# Nanobody variants against an Enterococcus cytoplasmic protein

Target sequence: MSIQECQQVIVSVEGKGDTKQHAFASALGDIQKKMMQESEVILRIEPVEVEVVKAVEKTYKERFLFFFFPRKRTSFHVVLEVTVNVTTLQANDVVFTQERTSDPDGVPIPVISKKIRT

Starting nanobody (both chains numbered sequentially, not by an antibody scheme): QVQLQESGGGLVQPGGSLRLSCAASGFDFEDFMMYWVRQAPEKGLEWVSTISAYRGRTYYKDSVKGRFTVSRDNAKNTLYLQMNSLKPEDAAQYYCAKNFVMIPNRPVFGFSRGQGTQVTVSS

Co-folded model of the target and the binder:
């Protein structure tokens, strides 16, 4: 029995960077961050279509302490609408078996030479 | 801070019409896609309609296609939902939303909505 569900959604994301490539990468990374931020079981996020809503290149001057001449800096800002296919696992549909354990993440207890507390 | 205020709900008979409005502030409204979602008693949030910023494309849940029309007026920072041929199953609290993403069993991060407006369809 498959516990996977796939649905297509369109998300609005934005990104900034010092190159065009970095700005787009930042925006696409924002999709993954927003979708995987919670304790959600997401198997796959597949961007399948990207639409550019806004693309702005900003140029500004920056001064350095030891040089008094302004330096040009550029920053890129994009706002995208991205169509993604999201595959999730329906973990609540899985039957878990019970197993008794003293400590799920336990650290081995060394040989007790004194009463260290039980 | 994103602020959204819905209005235009009310009581109608089956087959009637309502027009919902959503006043938006606190963000560049024209740059973002906007959503209508609804919540009926004892049910979770249900996506109803989306309007994109890119070319104003519209998307609808299958059960409302042909009956509902989403639109936006970017000069007024206002989102609209024209609801025609209303059915009892359309009765719900309606919300406009920004950054809505519906994934089963997942809280939506960045999800902003107003207080909602009630739509009641009496038989």
């Amino acid at each position: 029995m498959s516990i996977q569900e796939c649905q297509q959604v369109i998300v609005s994301v934005e990104g900034k960077g010092d190159t065009k490539q970095h700005a787009f990468a930042s925006a696409l990374g924002d999709i993954q961050k927003k979708m995987m931020q919670e304790s959600e079981v997401i198997l796959r996020i597949e961007p399948v279509e990207v639409e550019v809503v806004k693309a702005v290149e900003k140029t500004y001057k920056e001064r350095f302490l030891f040089f008094f001449f302004p330096r040009k800096r550029t920053s890129f800002h994009v706002v995208l609408e991205v169509t993604v296919n999201v595959t999730t696992l329906q973990a609540n549909d899985v039957v878990f078996t019970q197993e008794r354990t003293s400590d799920p993440d336990g650290v081995p207890i060394p040989v007790i030479s004194k009463k260290i507390r039980t | 801070q994103v602020q959204l205020q819905e209005s235009g709900g009310g009581l109608v008979q089956p087959g009637g019409s309502l027009r919902l409005s959503c006043a938006a502030s606190g963000f560049d409204f024209e740059d973002f896609m906007m959503y209508w979602v609804r919540q009926a008693p004892e049910k979770g949030l249900e996506w109803v309609s989306t309007i994109s910023a890119y070319r104003g494309r519209t998307y609808y849940k299958d059960s409302v296609k042909g009956r509902f029309t989403v639109s936006r007026d970017n000069a007024k920072n206002t989102l609209y939902l024209q609801m025609n041929s209303l059915k009892p199953e359309d009765a719900a609290q309606y919300y406009c939303a920004k950054n809505f993403v519906m994934i089963p069993n997942r809280p939506v991060f960045g999800f902003s909505r107003g207080q909602g407006t009630q739509v009641t369809v009496s038989s």

All structures and effects on binding described here are computed predictions, not measurements.

## The three loops, the target's strands and its helix

The first candidate has tyrosine in place of Phe32, serine in place of Ala53 and tyrosine in place of Phe109. Predicted affinity is lower than for the starting design, which remains the current lead. In the lead, Phe32 grazes target Ser12 and Glu14, Ala53 rests on target Val53, and Phe109 on target Met35. Added hydroxyls may suit the two nonpolar contacts poorly, but the candidate has no reliable pose to check.

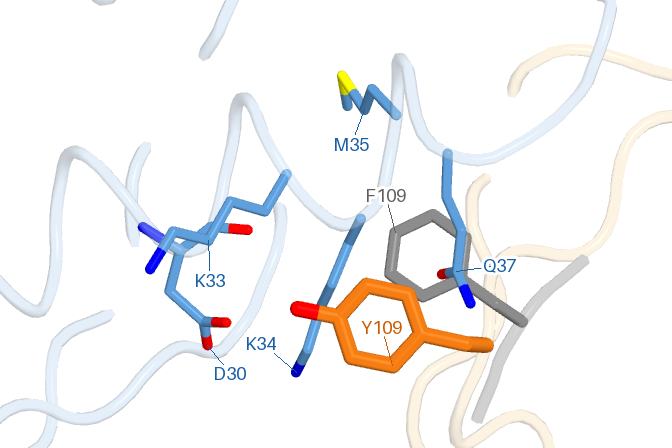
Tyrosine in place of Phe109, overlaid on the lead's pose near target Lys34 and Met35, with the old side chain gray, the new one orange and target residues blue. The close-ups each come from a single predicted structure, whose polar contacts are dashed; some don't hold up in repeat predictions, and the text doesn't count them.

Threonine in place of Phe32, tyrosine in place of Ser52 and aspartate in place of Arg57 are together predicted to weaken binding greatly. The lead's Arg57 forms a salt bridge with target Glu51, and Ser52 lies near target Glu81. Charge repulsion and crowding beside these acids are plausible causes, though the candidate cannot be placed with confidence.

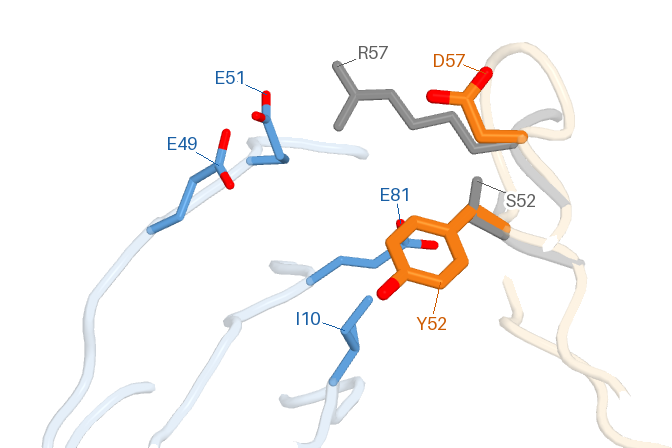
Tyrosine in place of Ser52 and aspartate in place of Arg57, overlaid on the lead's pose near target Glu51 and Glu81.

With isoleucine in place of Phe32, serine in place of Tyr54 and asparagine in place of Arg106, predicted affinity is lower. In the lead, Tyr54 lies against target Glu51 and hydrogen-bonds to it, while Arg106 leans on target Glu40. Shorter side chains might not reach these partners, but this pose is also uncertain.

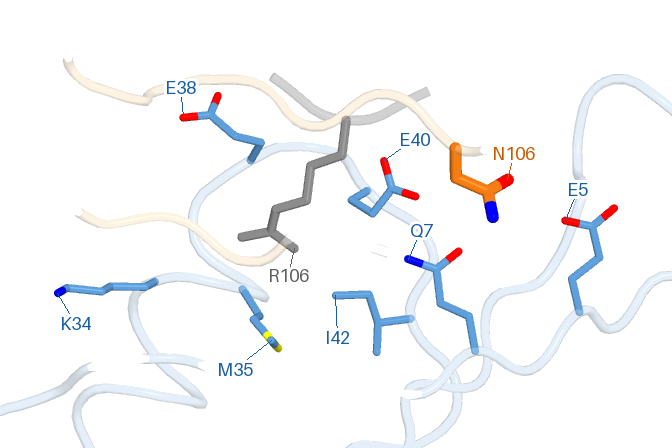
Asparagine in place of Arg106, overlaid on the lead's pose near target Glu38 and Glu40.

Aspartate in place of Asn99, in CDR3, is predicted to strengthen binding, and this candidate becomes the current lead. Asn99 only brushes target Ser12, whereas Asp99 forms a salt bridge with Lys34 on the target's helix. Binder Val101 also gains contact with target Val11. Aspartate and asparagine are nearly the same size, so the added charge is the likely reason.

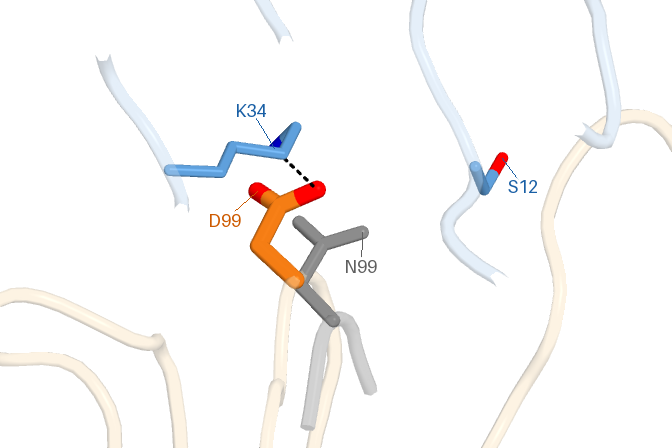
Aspartate in place of Asn99, with target Ser12 and Lys34.

## CDR1 and CDR2 along the strands

The next candidate carries tyrosine in place of Phe32, proline in place of Met33 and serine in place of Ala53. Its predicted affinity is much lower. The lead's Met33 spreads over target Ile10, Val11, Ser12 and Glu81, while Phe32 now meets target Glu14 and Val79. Proline shortens the side chain and constrains the backbone, which may distort CDR1, although no dependable pose is available.

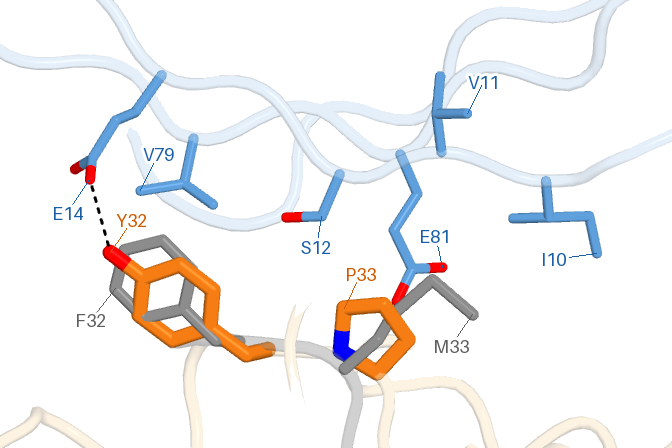
Proline in place of Met33 and tyrosine in place of Phe32, with target Ile10, Ser12, Glu14 and Val79.

Combining valine in place of Met33, asparagine in place of Ser52 and glycine in place of Phe109 lowers predicted affinity. Val33 gives up packing against target Ile10 and Val11, and Tyr54 loses its hydrogen bond to target Glu51. Yet new hydrogen bonds link the Val33 backbone to target Ser12, Asn52 to target Glu81, and the Gly109 backbone to that of target Lys34. These mixed changes do not clearly explain the result.

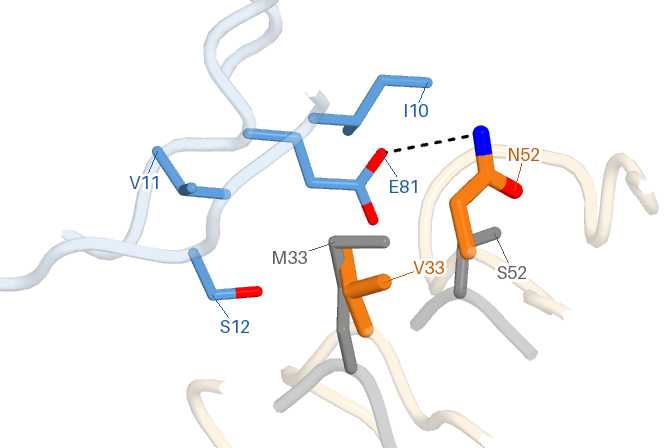
Valine in place of Met33 and asparagine in place of Ser52, with target Ile10, Ser12 and Glu81.

Tryptophan in place of Asp31, arginine in place of Phe32 and asparagine in place of Tyr54 are predicted to weaken binding. Trp31 lies on target Val53 and Lys54 but cannot keep aspartate's salt bridge to that lysine. Arg32 and Asn54 hardly reach the target, so the loss of both original rings may also contribute.

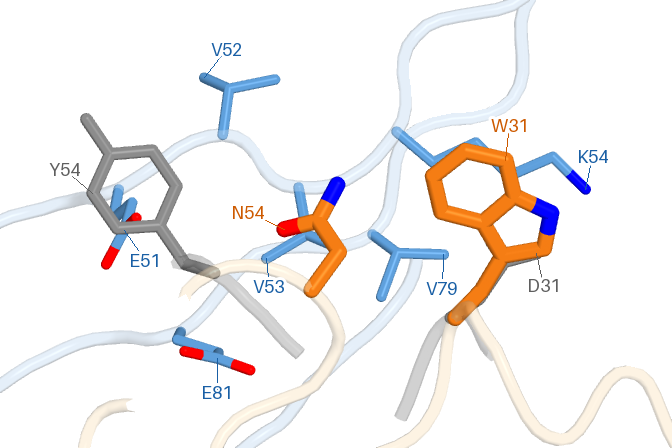
Tryptophan in place of Asp31 and asparagine in place of Tyr54, with target Glu51, Val53 and Lys54.

A candidate with glycine in place of Tyr54, aspartate in place of Tyr59 and leucine in place of Val108 has lower predicted affinity. The old side chains rest on target Glu51, Ile10 and Lys34 respectively, and none of their replacements holds a lasting contact. A new salt bridge from Arg57 to target Glu81 apparently does not compensate.

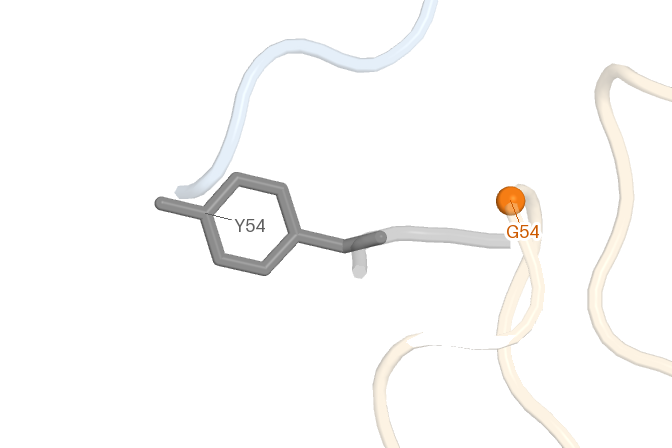
Glycine in place of Tyr54, with the lead overlaid on the candidate's pose and no target residue near enough to draw.

With alanine in place of Met33, serine in place of Tyr54 and glycine in place of Phe109, binding is predicted to weaken. Ala33 makes a backbone hydrogen bond to target Ser12, and Ser54 still hydrogen-bonds to target Glu51. Neither retains its predecessor's packing, which suggests that these polar links cannot make up for the lost surface.

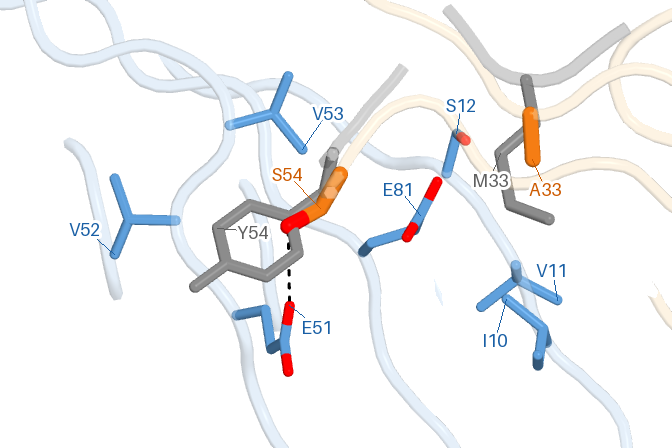
Serine in place of Tyr54 and alanine in place of Met33, with target Ser12, Glu51 and Glu81.

Proline in place of Met33, asparagine in place of Asp99 and asparagine in place of Gly110 give much lower predicted affinity. The salt bridge to target Lys34 disappears, and Pro33 touches target Ser12 and Glu81 but not Ile10 or Val11. Position 110 has no stable contact before or after. Removing the charge probably costs something, and proline may add to the loss.

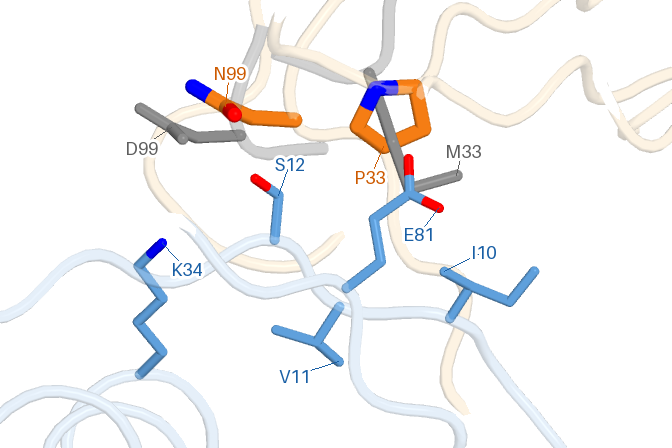
Proline in place of Met33 and asparagine in place of Asp99, with target Ser12, Lys34 and Glu81.

On its own, asparagine in place of Tyr54 is predicted to weaken binding. Tyrosine packs against target Glu51 and hydrogen-bonds to it, while its backbone bonds to target Glu81. Asparagine only skims this patch, and binder Met102 loses its backbone hydrogen bond to target Gln7. In this lead, the large ring seems to seat CDR2 better than a short amide does.

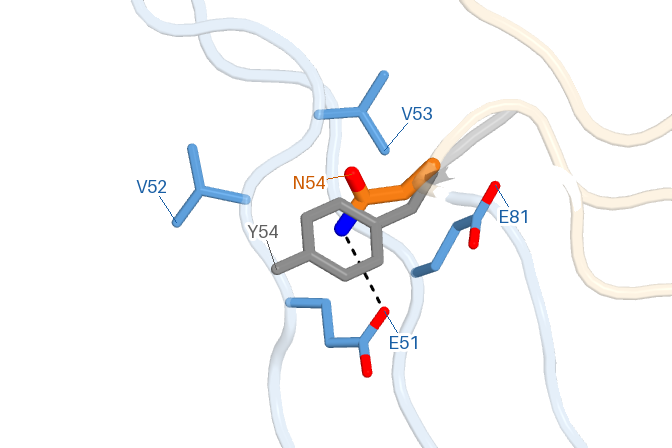
Asparagine in place of Tyr54, with target Glu51, Val53 and Glu81.

Another candidate has tyrosine in place of Phe32, threonine in place of Ser52 and asparagine in place of Tyr54. Predicted affinity is lower. Tyr32 adds a hydrogen bond to target Glu14, and Thr52 remains marginal. Asn54 here keeps the hydrogen bonds to target Glu51 and Glu81, so the missing ring packing may be responsible, as may the lost bond from Met102 to target Gln7.

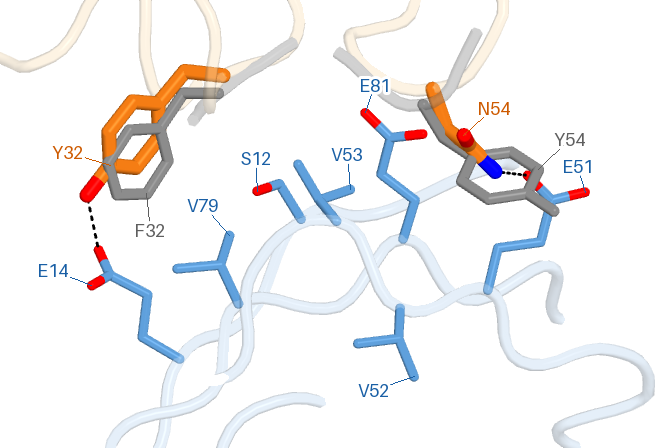
Asparagine in place of Tyr54 and tyrosine in place of Phe32, with target Glu14, Glu51 and Glu81.

## CDR3 and the strand-facing positions

Tyrosine in place of Phe32, valine in place of Met33 and asparagine in place of Pro104 give higher predicted affinity, and all three pass into the current lead. Pro104 simply rests on target Gln7, whereas Asn104 bonds to it through its backbone and also hydrogen-bonds to target Glu40, Thr88 and Gln90. In CDR1, hydrogen bonds form from Tyr32 to target Glu14, from the Val33 backbone to target Ser12, and from Tyr35 to the backbone of target Ile10. Tyr54 loses its bond to target Glu51. The gain cannot be assigned to any one substitution.

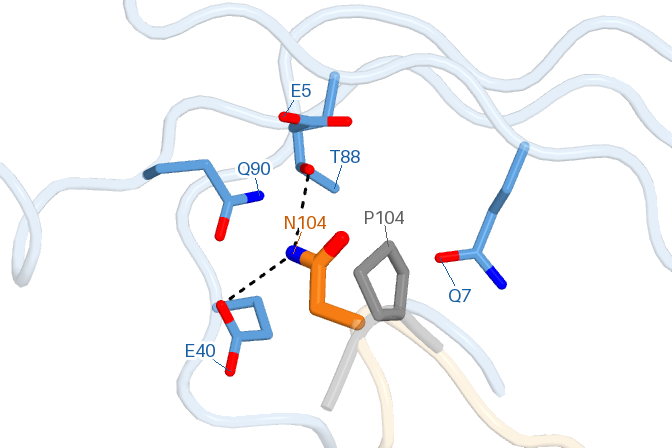
Asparagine in place of Pro104, with target Gln7, Glu40, Thr88 and Gln90.

Phenylalanine in place of Tyr32, serine in place of Phe109 and asparagine in place of Gly110 are predicted to strengthen binding, making this candidate the current lead. Phe32 lies against target Ser12, Glu14 and Val79 without tyrosine's hydrogen bond. Position 109 stays peripheral, and 110 still has no regular partner. Asn104 loses its bond to target Gln90, and Arg106 a salt bridge to target Glu40, so the contacts leave the improvement unexplained.

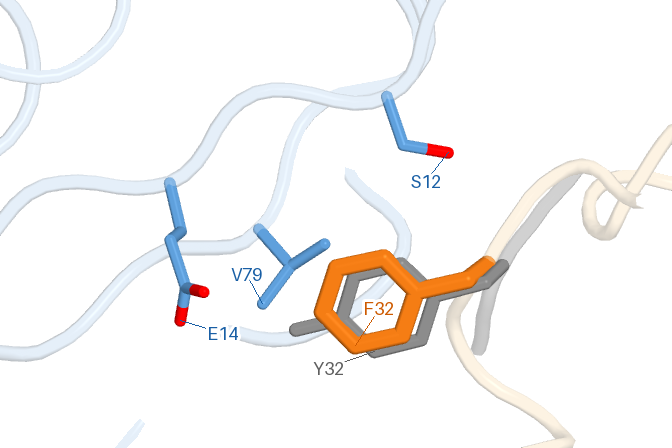
Phenylalanine in place of Tyr32, with target Ser12, Glu14 and Val79.

With alanine in place of Val33, alanine in place of Tyr54 and glycine in place of Ser109, predicted affinity is far lower. Ala33 keeps the backbone bond to target Ser12 and Ala54 still touches target Glu51, but both lose contact with target Glu81. Position 109 remains marginal. Shrinking two strand-facing side chains may leave too little packing, despite a new salt bridge from Arg55 to target Glu51.

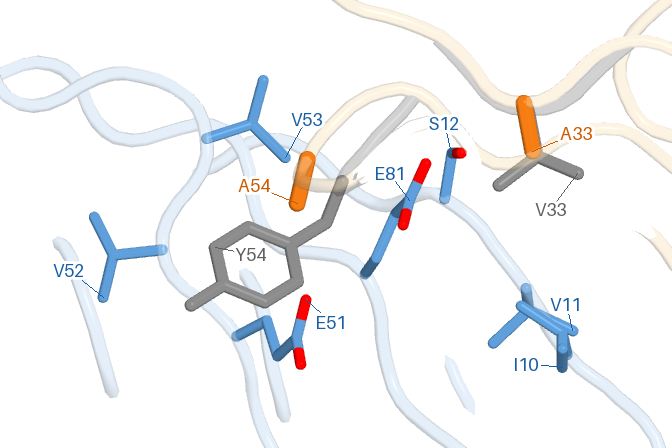
Alanine in place of both Tyr54 and Val33, with target Ser12, Glu51 and Glu81.

Leucine in place of Val33, asparagine in place of Tyr54 and glutamine in place of Asn110 leave predicted affinity about the same, and the lead stands. Leu33 keeps valine's contacts and extends over target Ile10 and Val11, while Asn54 scarcely meets target Glu51 and Gln110 has no steady partner. Broader packing at 33, along with new salt bridges from Arg57 to target Glu51 and Glu81, may offset the lost ring.

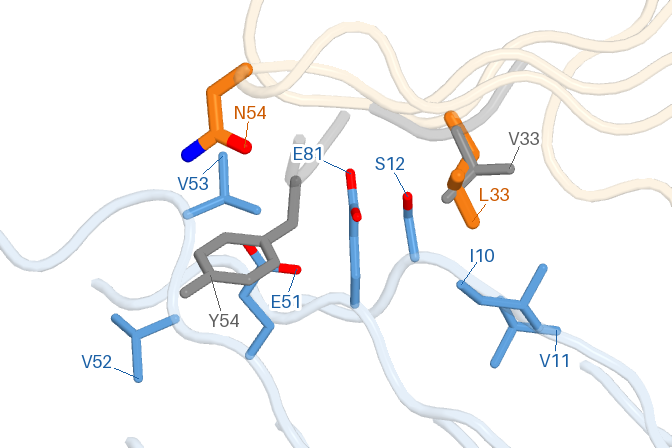
Leucine in place of Val33 and asparagine in place of Tyr54, with target Ile10, Val11, Glu51 and Glu81.

Alanine in place of Asn104 makes little difference to predicted affinity and is not carried forward. It keeps the backbone bond to target Gln7 and the packing against target Glu40, but drops the hydrogen bonds to target Glu40 and Thr88. Those side-chain bonds therefore appear dispensable. The backbone NH, which proline lacks, may matter more.

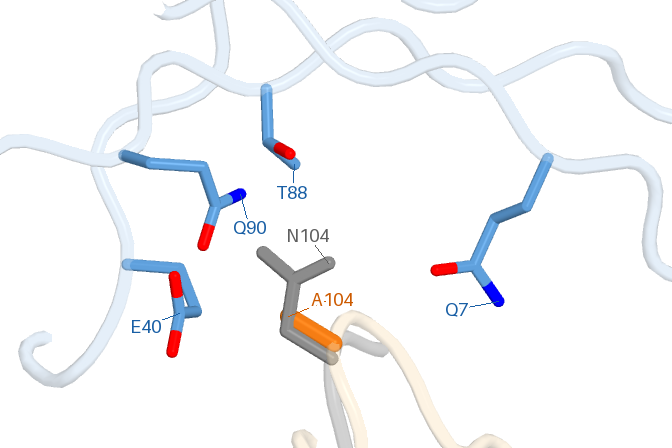
Alanine in place of Asn104, with target Gln7, Glu40 and Thr88.

## The whole interface

The best design overall is: QVQLQESGGGLVQPGGSLRLSCAASGFDFEDFVMYWVRQAPEKGLEWVSTISAYRGRTYYKDSVKGRFTVSRDNAKNTLYLQMNSLKPEDAAQYYCAKDFVMINNRPVSNFSRGQGTQVTVSS

It carries valine in place of Met33, aspartate in place of Asn99, asparagine in place of Pro104, serine in place of Phe109 and asparagine in place of Gly110. Its predicted affinity is far higher than the starting design's, and its interface is modelled with moderate confidence.

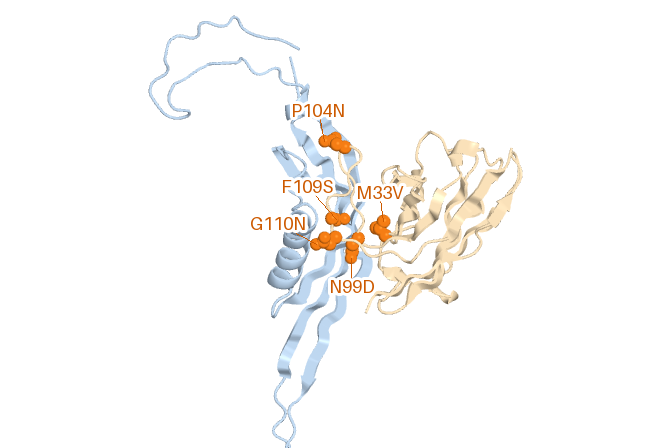
The final complex, with the target pale blue, the binder pale orange and side chains that differ from the start as orange spheres.

The predictions favor a binder that meets the target's lysines with acids and covers its strands with nonpolar surface. Single substitutions give the clearest support for Asp99 opposite target Lys34 and Tyr54 against target Glu51. In the final model, Asp28 and Asp31 also pair with target Lys54, Phe32 covers target Val79, and Tyr59 rests on target Ile10. Position 33 appears to suit a medium or large aliphatic residue, such as valine or leucine, with its backbone free to bond to target Ser12. At 104, asparagine and alanine serve about equally, both offering a backbone bond to target Gln7.

The predictions disfavor a neutral amide at 99 and, unless other changes compensate, a smaller residue at 54. Proline or alanine at 33, loss of the acid at 31, and aspartate at 57 or 59 also look unfavorable, though each is seen only alongside other substitutions. Extra hydrogen bonds alone are a poor guide to higher predicted affinity.